What a two-helix minibinder needs against a sulfur carrier protein

The target is the molybdopterin synthase sulfur carrier subunit from Powellomycetaceae.

Target sequence: MAKNFQVLYFASARDATLAREETLSIPDDCHTLPVPQLIRNLTARHPGLQAVFKSAILAINNQYVDHAGRELDGGRMVEVKPGDEVAVIPPVSGG

Starting binder, the first running best: SDDSDEDRLREIEKMMIEALTKILEIIMKKGKDEENKKRLRRLAKELLKFLKELDKAEEELED

In silico complex, binder last:
């Protein structure tokens, strides 16, 4: 079995990828995937996500993280593991 | 039409993301009341769970 994780796309991320979710693999020679690399990989697969990642909210297993992979709650550094669920949530501009 | 219902759910989604964004901004500000931030962190996690359920409802309307 490949080392898989799931990505959920909301709002304009859904428009940019034409998908609500996607299953992706962690490379066989890696145990985990750093968040900056995840962002690069997603943008390479879906160029429209470049604009999304200017300000997107990210969460891994319901824990909000910044684009370096630091958890908002407690500041721990995390990477994507097999079986994780990543949420890509672009903020809404407006009033 | 179901197009109108889809528009309403997308608007609700946008409102929830806007609320989430504002809550996270408050949590990230320095010098704020940590007890209140704990409450807001819990609310932000519940909003994410709600957002996932809303997405499932939107998907069902597409089918």
């Amino acid at each position: 079995m490949a080392k898989n994780f799931q990505v959920l796309y909301f709002a304009s991320a859904r428009d940019a990828t034409l998908a609500r979710e996607e299953t992706l693999s962690i490379p066989d020679d890696c145990h985990t995937l750093p968040v900056p690399q995840l962002i690069r990989n997603l943008t390479a697969r879906h160029p429209g996500l470049q604009a999304v990642f200017k300000s997107a909210i990210l969460a891994i297993n319901n824990q909000y993280v910044d684009h370096a992979g630091r958890e908002l709650d407690g500041g721990r550094m995390v990477e994507v593991k097999p079986g994780d669920e990543v949420a890509v949530i672009p903020p809404v501009s407006g009033g | 039409s179901d197009d109108s219902d889809e528009d309403r759910l997308r608007e609700i989604e946008k409102m929830m993301i806007e609320a989430l964004t504002k809550i996270l901004e408050i949590i990230m500000k320095k010098g704020k009341d940590e007890e209140n931030k704990k409450r807001l962190r819990r609310l932000a996690k519940e909003l994410l769970k709600f957002l996932k359920e809303l997405d499932k409802a939107e998907e069902e309307l597409e089918d």

Every structure and every binding result described here is computed by a model; none has been measured.

What happens when a mutant carries p.Leu20Tyr, p.Lys22Glu, p.Leu24Arg and p.Glu62Arg? On the binder's first helix, Leu20 and Leu24 both pack on the target's Ile57 and Tyr64, while Lys22 has no steady contact. On the second helix, Glu62 forms a salt bridge with the target's Arg20. The modelled interaction gets much weaker, and the starting design remains the running best. The model finds no reliable placement for this mutant, so new contacts cannot be read. Arg24 may be part of the reason, since it puts a charge where leucine met a largely greasy patch, but the mutations are not separated.

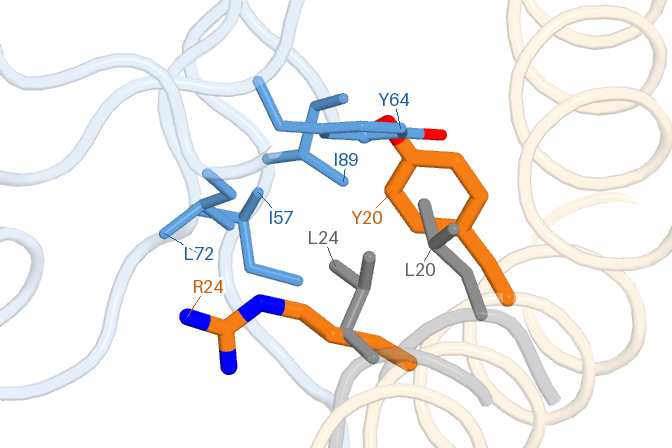
Close-up of p.Leu20Tyr and p.Leu24Arg with the target's Ile57, Tyr64, Leu72 and Ile89; the old side chains are gray, the new ones orange and the target's residues blue. Only one of the repeated predictions is pictured each time, with dashes for its possible hydrogen bonds; the description keeps to bonds found in a majority of the models.

Can the greasy contacts be reshaped with p.Lys14Val, p.Ile17Val, p.Leu20Ile and p.Leu48Phe? In the first helix, Lys14 lies against the target's Val92, Ile17 against Ile89 and Pro91, and Leu20 against Ile57 and Tyr64. In the second, Leu48 covers Asn62 and Tyr64. This mutant is strongly disfavored by the calculation and is not carried forward. Val14 keeps Val92, but Val17 only grazes Ile89 and Pro90, and Ile20 keeps Tyr64 alone. Phe48 turns to Ala59, Asn62, Ala87 and Ile89, while the binder's Leu51 loses Ile89. The larger Phe48 may be crowding its neighbors, though the group cannot show that.

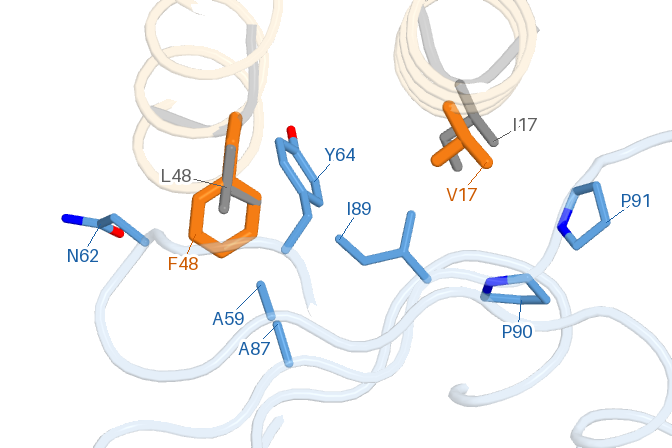
Close-up of p.Leu48Phe and p.Ile17Val with the target's Ala59, Asn62, Tyr64, Ala87, Ile89, Pro90 and Pro91.

What does p.Leu24Glu do by itself? Leu24, on the first helix, packs on the target's Ile57 and Tyr64. The mutation is expected to hurt, and the running best stands. Glu24 still lies against Ile57 and also meets Leu72, but the neighboring Leu20 lets go of both Ile57 and Tyr64. A negative charge probably suits this greasy surface poorly. Because this is a single mutation, the predicted loss belongs to it.

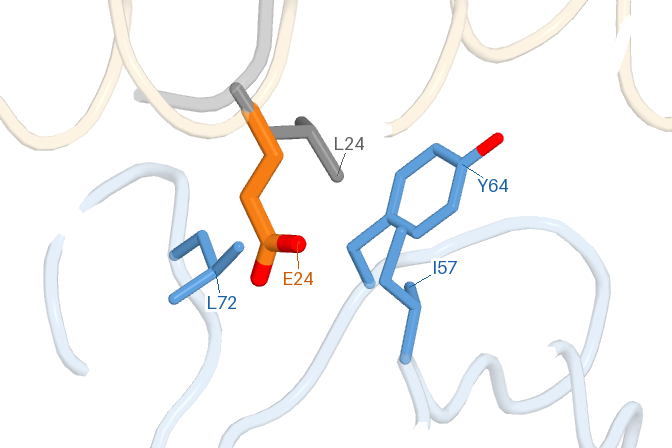
Close-up of p.Leu24Glu with the target's Ile57, Tyr64 and Leu72.

And p.Leu20Ile, also alone? Leu20 sits one helical turn before Leu24 and packs on the target's Ile57 and Tyr64. Here the modelled interface improves, and the Ile20 mutant becomes the running best. Ile20 keeps Tyr64 but gives up Ile57, while the binder's Lys49 now touches Asn62. These contacts do not clearly explain the gain; the branched side chain may simply fit better here.

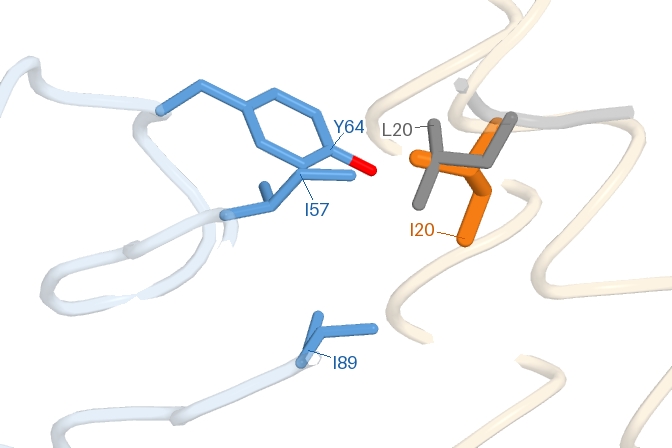
Close-up of p.Leu20Ile with the target's Ile57, Tyr64 and Ile89.

How does the new running best take p.Lys14Ala, p.Ile17Gln, p.Glu59Asp and p.Glu62Asp? Lys14 packs on the target's Val92, and Ile17 on Ile89 and Val92. At the far end of the second helix, Glu59 lies against Arg20 and Glu62 forms a salt bridge with it. The modelled interaction gets much weaker, so these mutations are dropped. Oddly, the contacts mostly survive: Ala14 and Gln17 touch the same residues as before, Asp62 keeps its salt bridge, and Asp59 gains one with Arg20. The contacts therefore do not account for the size of the loss. Gln17, a polar side chain against greasy Ile89 and Val92, is one plausible contributor.

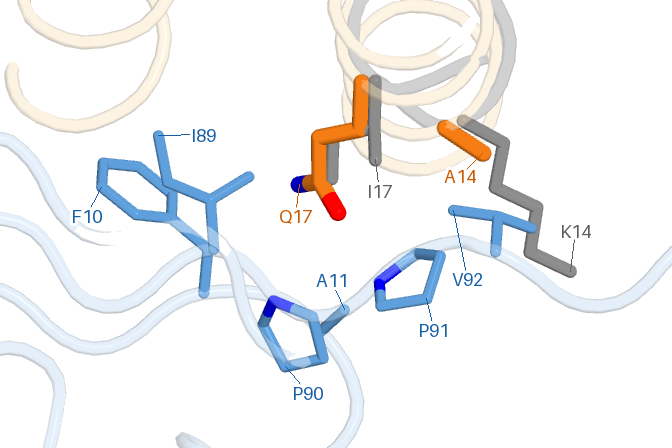
Close-up of p.Ile17Gln and p.Lys14Ala with the target's Phe10, Ala11, Ile89, Pro90, Pro91 and Val92.

Would a larger side chain near the end of the first helix, p.Ile27Phe, change the picture? In the running best, Ile27 has no steady contact with the target. The single mutation is disfavored by the calculation, and Ile27 is kept. Phe27 does gain packing on the target's Leu72, so the contact list alone would suggest the opposite result. Perhaps the bulky ring costs more in fit than it earns in contact.

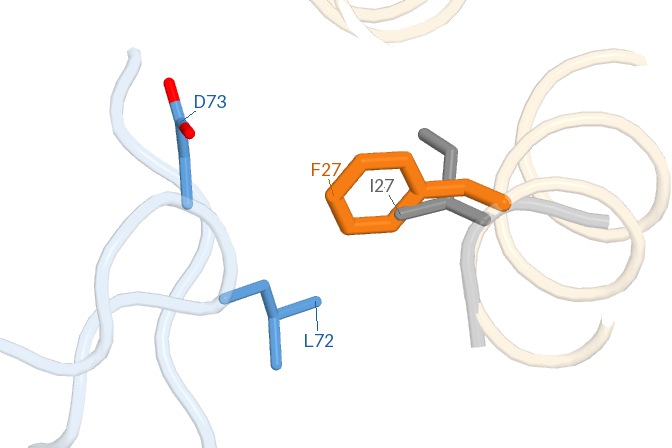
Close-up of p.Ile27Phe with the target's Leu72 and Asp73.

What follows from p.Ile20Pro, p.Leu48Met and p.Glu59Gln together? Ile20 packs on the target's Tyr64, Leu48 on Asn62 and Tyr64, and Glu59 on Arg20. The modelled interface deteriorates badly, leaving the running best as it was. No dependable arrangement of the two proteins emerges, so there are no new contacts to interpret. Proline is a poor fit in the middle of a helix, which makes Pro20 a likely contributor, though this mutant does not isolate it.

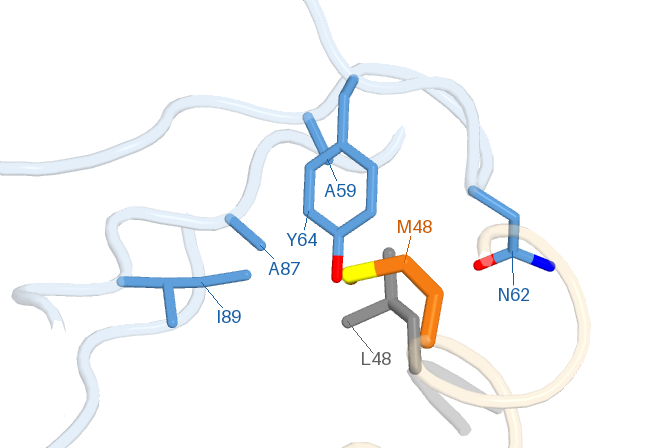
Close-up of p.Leu48Met with the target's Ala59, Asn62, Tyr64, Ala87 and Ile89.

Next, what of p.Glu13Arg, p.Thr21Ala, p.Leu48Glu and p.Glu58Asn? Glu13 forms a salt bridge with the target's Arg14, and Thr21 only brushes Ile57 and Pro91. Leu48 packs on Asn62 and Tyr64, while Glu58 packs on Arg20 and pairs with its charge. The mutant is expected to hurt binding severely, and nothing is carried forward. Again the model cannot settle on a way for the partners to meet. Arg13 would replace an attraction to Arg14 with a like charge, which may be one cause among several.

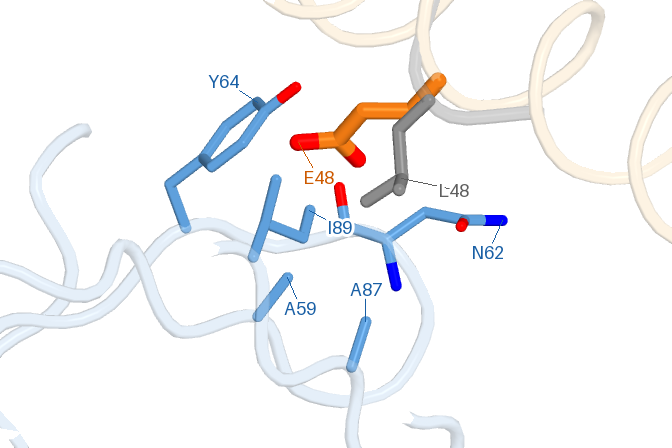
Close-up of p.Leu48Glu, with the variant laid onto the earlier design's pose, and the target's Ala59, Asn62, Tyr64, Ala87 and Ile89.

Can the second helix do with less charge, through p.Arg41Met, p.Asp55His and p.Glu59Ala? Arg41 packs on the target's Asp73 and forms a salt bridge with it. Asp55 packs on Phe10 and pairs with Arg14 and Arg20, and Glu59 lies against Arg20. This combination is favored by the calculation and becomes the running best. Met41 still packs on Asp73, and Ala59 only grazes Arg20. His55 packs on Phe10 and Arg20, and its side chain hydrogen-bonds to the backbone of Arg20. Elsewhere, the binder's Leu24 reaches Leu72, Lys52 moves its hydrogen bond from Asn62 to the backbone of Asn61, and Lys49 loses Asn62. His55's contacts may make up for the lost charge pairs, but the credit belongs to the group.

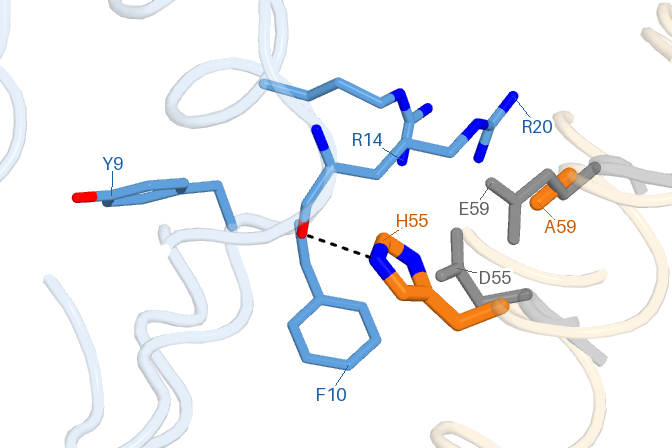
Close-up of p.Asp55His and p.Glu59Ala with the target's Tyr9, Phe10, Arg14 and Arg20.

How does p.Lys45Tyr fare? Lys45, on the second helix, packs on the target's Asn62 and Tyr64, hydrogen-bonds to Gln63 and forms a salt bridge with Asp73. With this single mutation the modelled interaction gets weaker, and Lys45 stays. Tyr45 packs on Asn62, Gln63 and Tyr64 and hydrogen-bonds to Gln63 and Asp73, but the salt bridge is gone. The binder's Arg10 also comes near the like-charged Arg20. So much contact remains that the result is not fully explained; the bulk of the aromatic ring may be the difficulty.

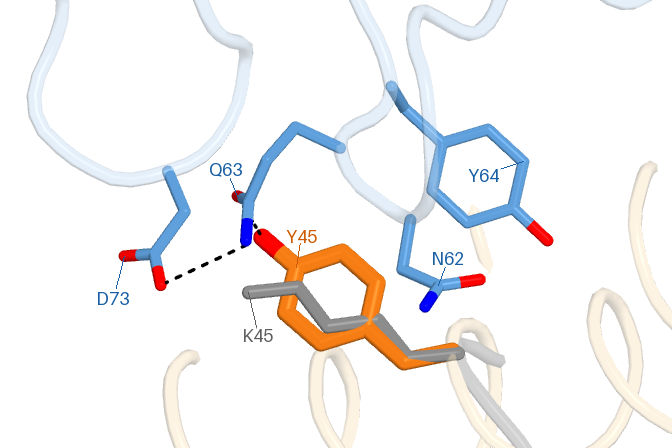
Close-up of p.Lys45Tyr with the target's Asn62, Gln63, Tyr64 and Asp73.

Do p.Arg10Asn, p.Lys14Ala and p.Asn36Leu matter as a set? Arg10, on the first helix, sits near the target's like-charged Arg14 but forms a salt bridge with Asp15. Lys14 packs on Val92, and Asn36, at the start of the second helix, has no steady contact. The modelled interaction is essentially unchanged, and the mutations are not adopted. Asn10 just skims Arg14, Ala14 keeps Val92, Leu36 still touches nothing steadily, and the binder's Lys49 gains Asn62. Removing Arg10 takes away both a repulsion and an attraction, which may roughly cancel.

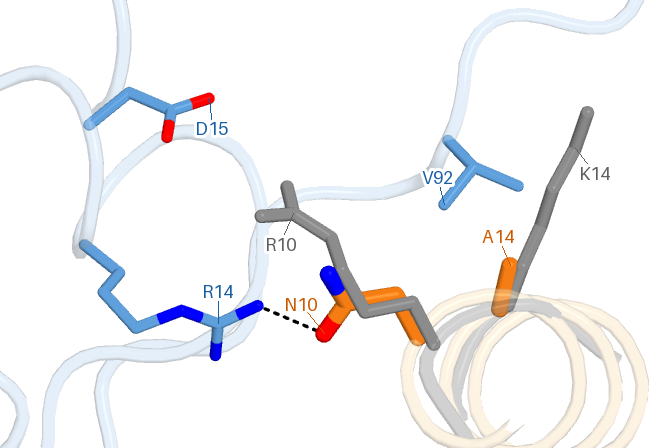
Close-up of p.Arg10Asn and p.Lys14Ala with the target's Arg14, Asp15 and Val92.

What about p.Glu18Lys, p.Leu48Asn, p.Leu51Phe and p.Glu58Ser? Glu18 hardly reaches the target's Val92. Leu48 packs on Ala59, Asn62 and Tyr64, Leu51 on Phe10 and Ile89, and Glu58 pairs with Arg14 and Arg20. The modelled interface deteriorates sharply, and the running best holds. Lys18 now packs on Val92, and Phe51 keeps both of its partners. Asn48 hydrogen-bonds to Asn62 and to the backbone of Asn61 and still packs on Tyr64, but loses Ala59. Ser58 merely grazes Arg20. Elsewhere, the binder's Arg10 packs on Arg14 and Lys56 pairs with Glu85. Asn48's polarity, in place of greasy packing, may contribute to the loss.

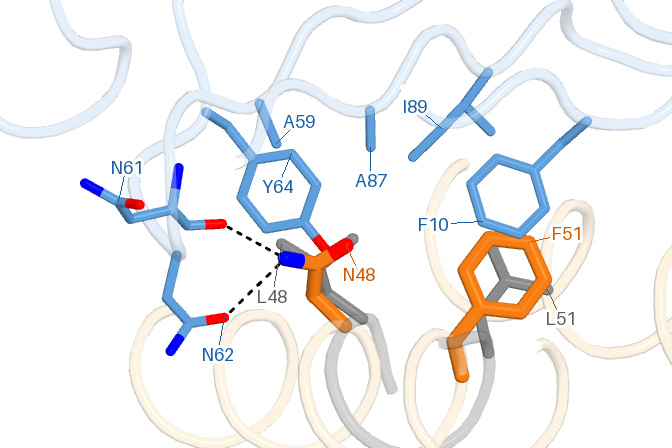
Close-up of p.Leu48Asn and p.Leu51Phe with the target's Phe10, Ala59, Asn61, Asn62, Tyr64, Ala87 and Ile89.

Does it matter if p.Arg10Asn and p.Lys14Ala return with p.Leu24Val and p.Glu58Arg? Arg10 and Lys14 have the contacts just described, Leu24 packs on the target's Ile57, Tyr64 and Leu72, and Glu58 forms salt bridges with Arg14 and Arg20. The calculation sees practically no difference, so the running best is kept. Asn10 has no steady contact, Ala14 retains Val92, Val24 holds only Ile57, and Arg58 sits near the like-charged Arg20. Against those losses, the binder's Thr21 gains Pro91, Lys49 gains Asn62 and His55 gains Leu8. These small gains may offset the losses.

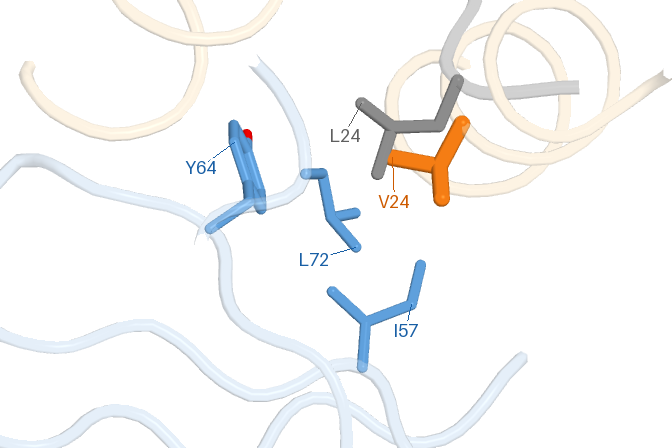
Close-up of p.Leu24Val with the target's Ile57, Tyr64 and Leu72.

What if the second helix takes p.Ala44His, p.His55Met and p.Ala59Phe? Ala44 packs on the target's Tyr64 and hydrogen-bonds to it through its own backbone. His55 packs on Phe10 and Arg20 and hydrogen-bonds to Arg20's backbone, while Ala59 only brushes Arg20. This mutant is strongly disfavored by the calculation and goes no further. The predicted complex loses any trustworthy geometry. Swapping small Ala44 for a larger histidine close to Tyr64 may be a cause, but the other mutations remain possible culprits.

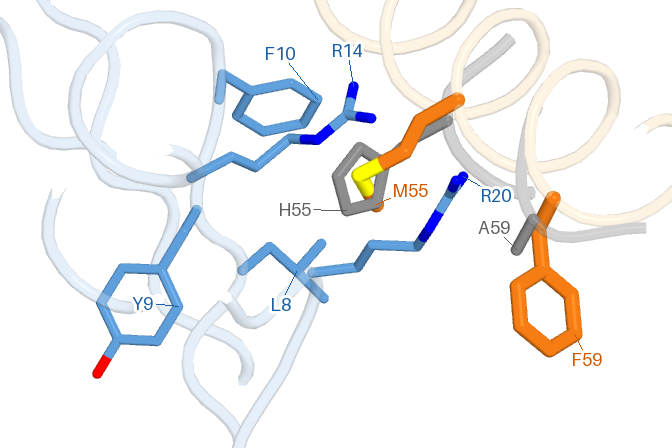
Close-up of p.His55Met and p.Ala59Phe with the target's Leu8, Tyr9, Phe10, Arg14 and Arg20.

And p.Lys45Asp, p.Lys52Pro, p.Glu58Asn and p.Ala59Tyr? Lys45 packs on the target's Asn62 and Tyr64, hydrogen-bonds to Gln63 and pairs with Asp73. Lys52 packs on Leu8 and Glu85, forms a salt bridge with Glu85 and hydrogen-bonds to the backbone of Asn61. Glu58 pairs with Arg14 and Arg20, and Ala59 barely meets Arg20. The mutations are together expected to hurt a great deal, and the running best does not change. The model offers no convincing bound state. Pro52, placed within a helix, is a plausible cause, though not an isolated one.

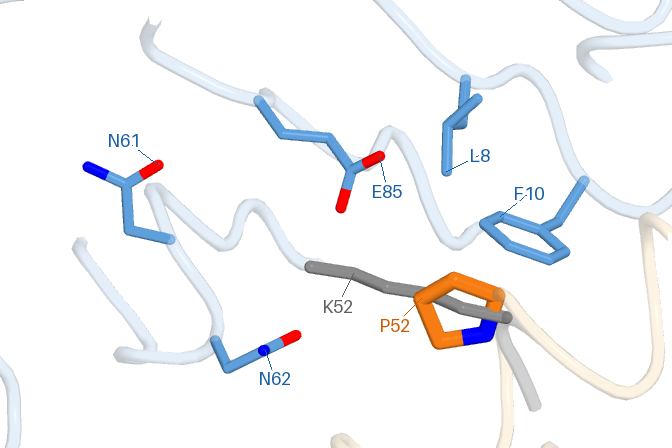
Close-up of p.Lys52Pro with the target's Leu8, Phe10, Asn61, Asn62 and Glu85.

Could bulk on the first helix help, with p.Ile17Phe and p.Thr21Met, alongside p.Ala59Glu on the second? Ile17 packs on the target's Ile89 and Val92, Thr21 brushes Ile57, and Ala59 grazes Arg20. The modelled interaction gets much weaker, so the mutant is set aside. Phe17 packs on Phe10, Ala11 and Ile89, and Met21 on Ile57. Glu59 packs on Arg20 but comes near the like-charged Glu21. The binder's Lys49 gains Asn62, while Leu51 loses Ile89. Phe17's size may be what disturbs Leu51, though the mutant does not prove it.

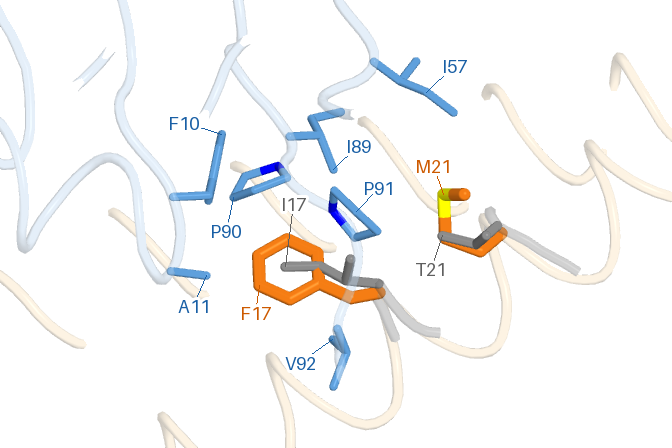
Close-up of p.Ile17Phe and p.Thr21Met with the target's Phe10, Ala11, Ile57, Ile89, Pro90, Pro91 and Val92.

What do p.Arg10Asn, p.Lys45Gln, p.His55Leu and p.Glu58Arg do together? Arg10 pairs with the target's Asp15 near like-charged Arg14. Lys45 packs on Asn62 and Tyr64, hydrogen-bonds to Gln63 and pairs with Asp73. His55 packs on Phe10 and Arg20 and hydrogen-bonds to Arg20's backbone, and Glu58 pairs with Arg14 and Arg20. The modelled interface improves, and this mutant becomes the running best. Asn10 just skims Arg14. Gln45 packs on Asn62 and hydrogen-bonds to its backbone. Leu55 packs on Leu8, Phe10 and Arg20, and Arg58 packs on Arg14 and Arg20 despite the like charge. The binder's Glu13 also gains packing on Ala11 and a hydrogen bond to its backbone. Leu55's greasy contact with Leu8 and Phe10 is a reasonable partial explanation, but no single mutation can claim the gain.

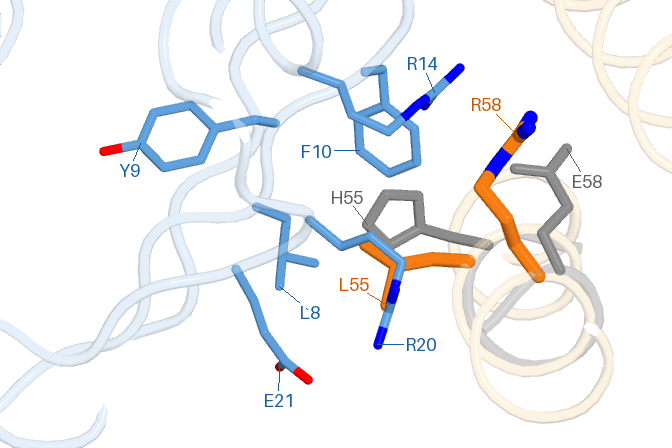
Close-up of p.His55Leu and p.Glu58Arg with the target's Leu8, Tyr9, Phe10, Arg14, Arg20 and Glu21.

This last mutant is the overall best, and it is predicted to be far better than the starting design. It differs from the start by p.Arg10Asn, p.Leu20Ile, p.Arg41Met, p.Lys45Gln, p.Asp55Leu, p.Glu58Arg and p.Glu59Ala.

Final binder: SDDSDEDRLNEIEKMMIEAITKILEIIMKKGKDEENKKRLMRLAQELLKFLKELLKARAELED

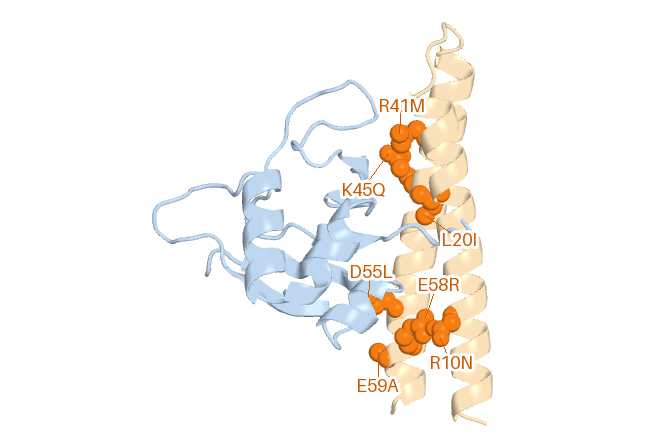
The whole final complex, with the target pale blue, the binder pale orange and the side chains that differ from the start shown as orange spheres.

What, then, does this target want from a binder? The predictions favor a greasy stripe along the first helix: Ile17, Ile20, Leu24 and Met28, facing the target's Ile57, Tyr64, Leu72, Ile89, Pro91 and Val92. The firmest lessons come from single mutations. Isoleucine is favored over leucine at 20, glutamate is disfavored at 24, and phenylalanine is disfavored at 27. Valine at 24 appears only in a mixed mutant that changes little.

On the second helix, the predictions favor Leu48, Leu51 and Leu55 as greasy contacts, with small Ala44 beside Tyr64. Every replacement tried at 17, 44, 48 or 51 falls in a much weaker mutant, but always in company, so keeping these residues is prudent rather than proven. At 45, tyrosine alone is disfavored, while glutamine belongs to an improved group.

Charge appears to matter most where it has a clear partner: Glu13 with Arg14, Lys52 with Glu85, and Glu62 with Arg20. None of these pairs is tested alone. Positions 10 and 58 look more forgiving, since Asn10 and Arg58 occur in both an unchanged and an improved mutant, even though Arg58 lies near target arginines. Alanine at 14 occurs in two unchanged mutants and one much weaker one, so it seems tolerable but not beneficial.

The predictions advise against charge within the greasy stripe, extra bulk where the fit is already close, and proline inside either helix, though the case against proline rests on mixed mutants. They also show that gaining a contact is no guarantee of a better interface: Phe27 gains one and is still disfavored.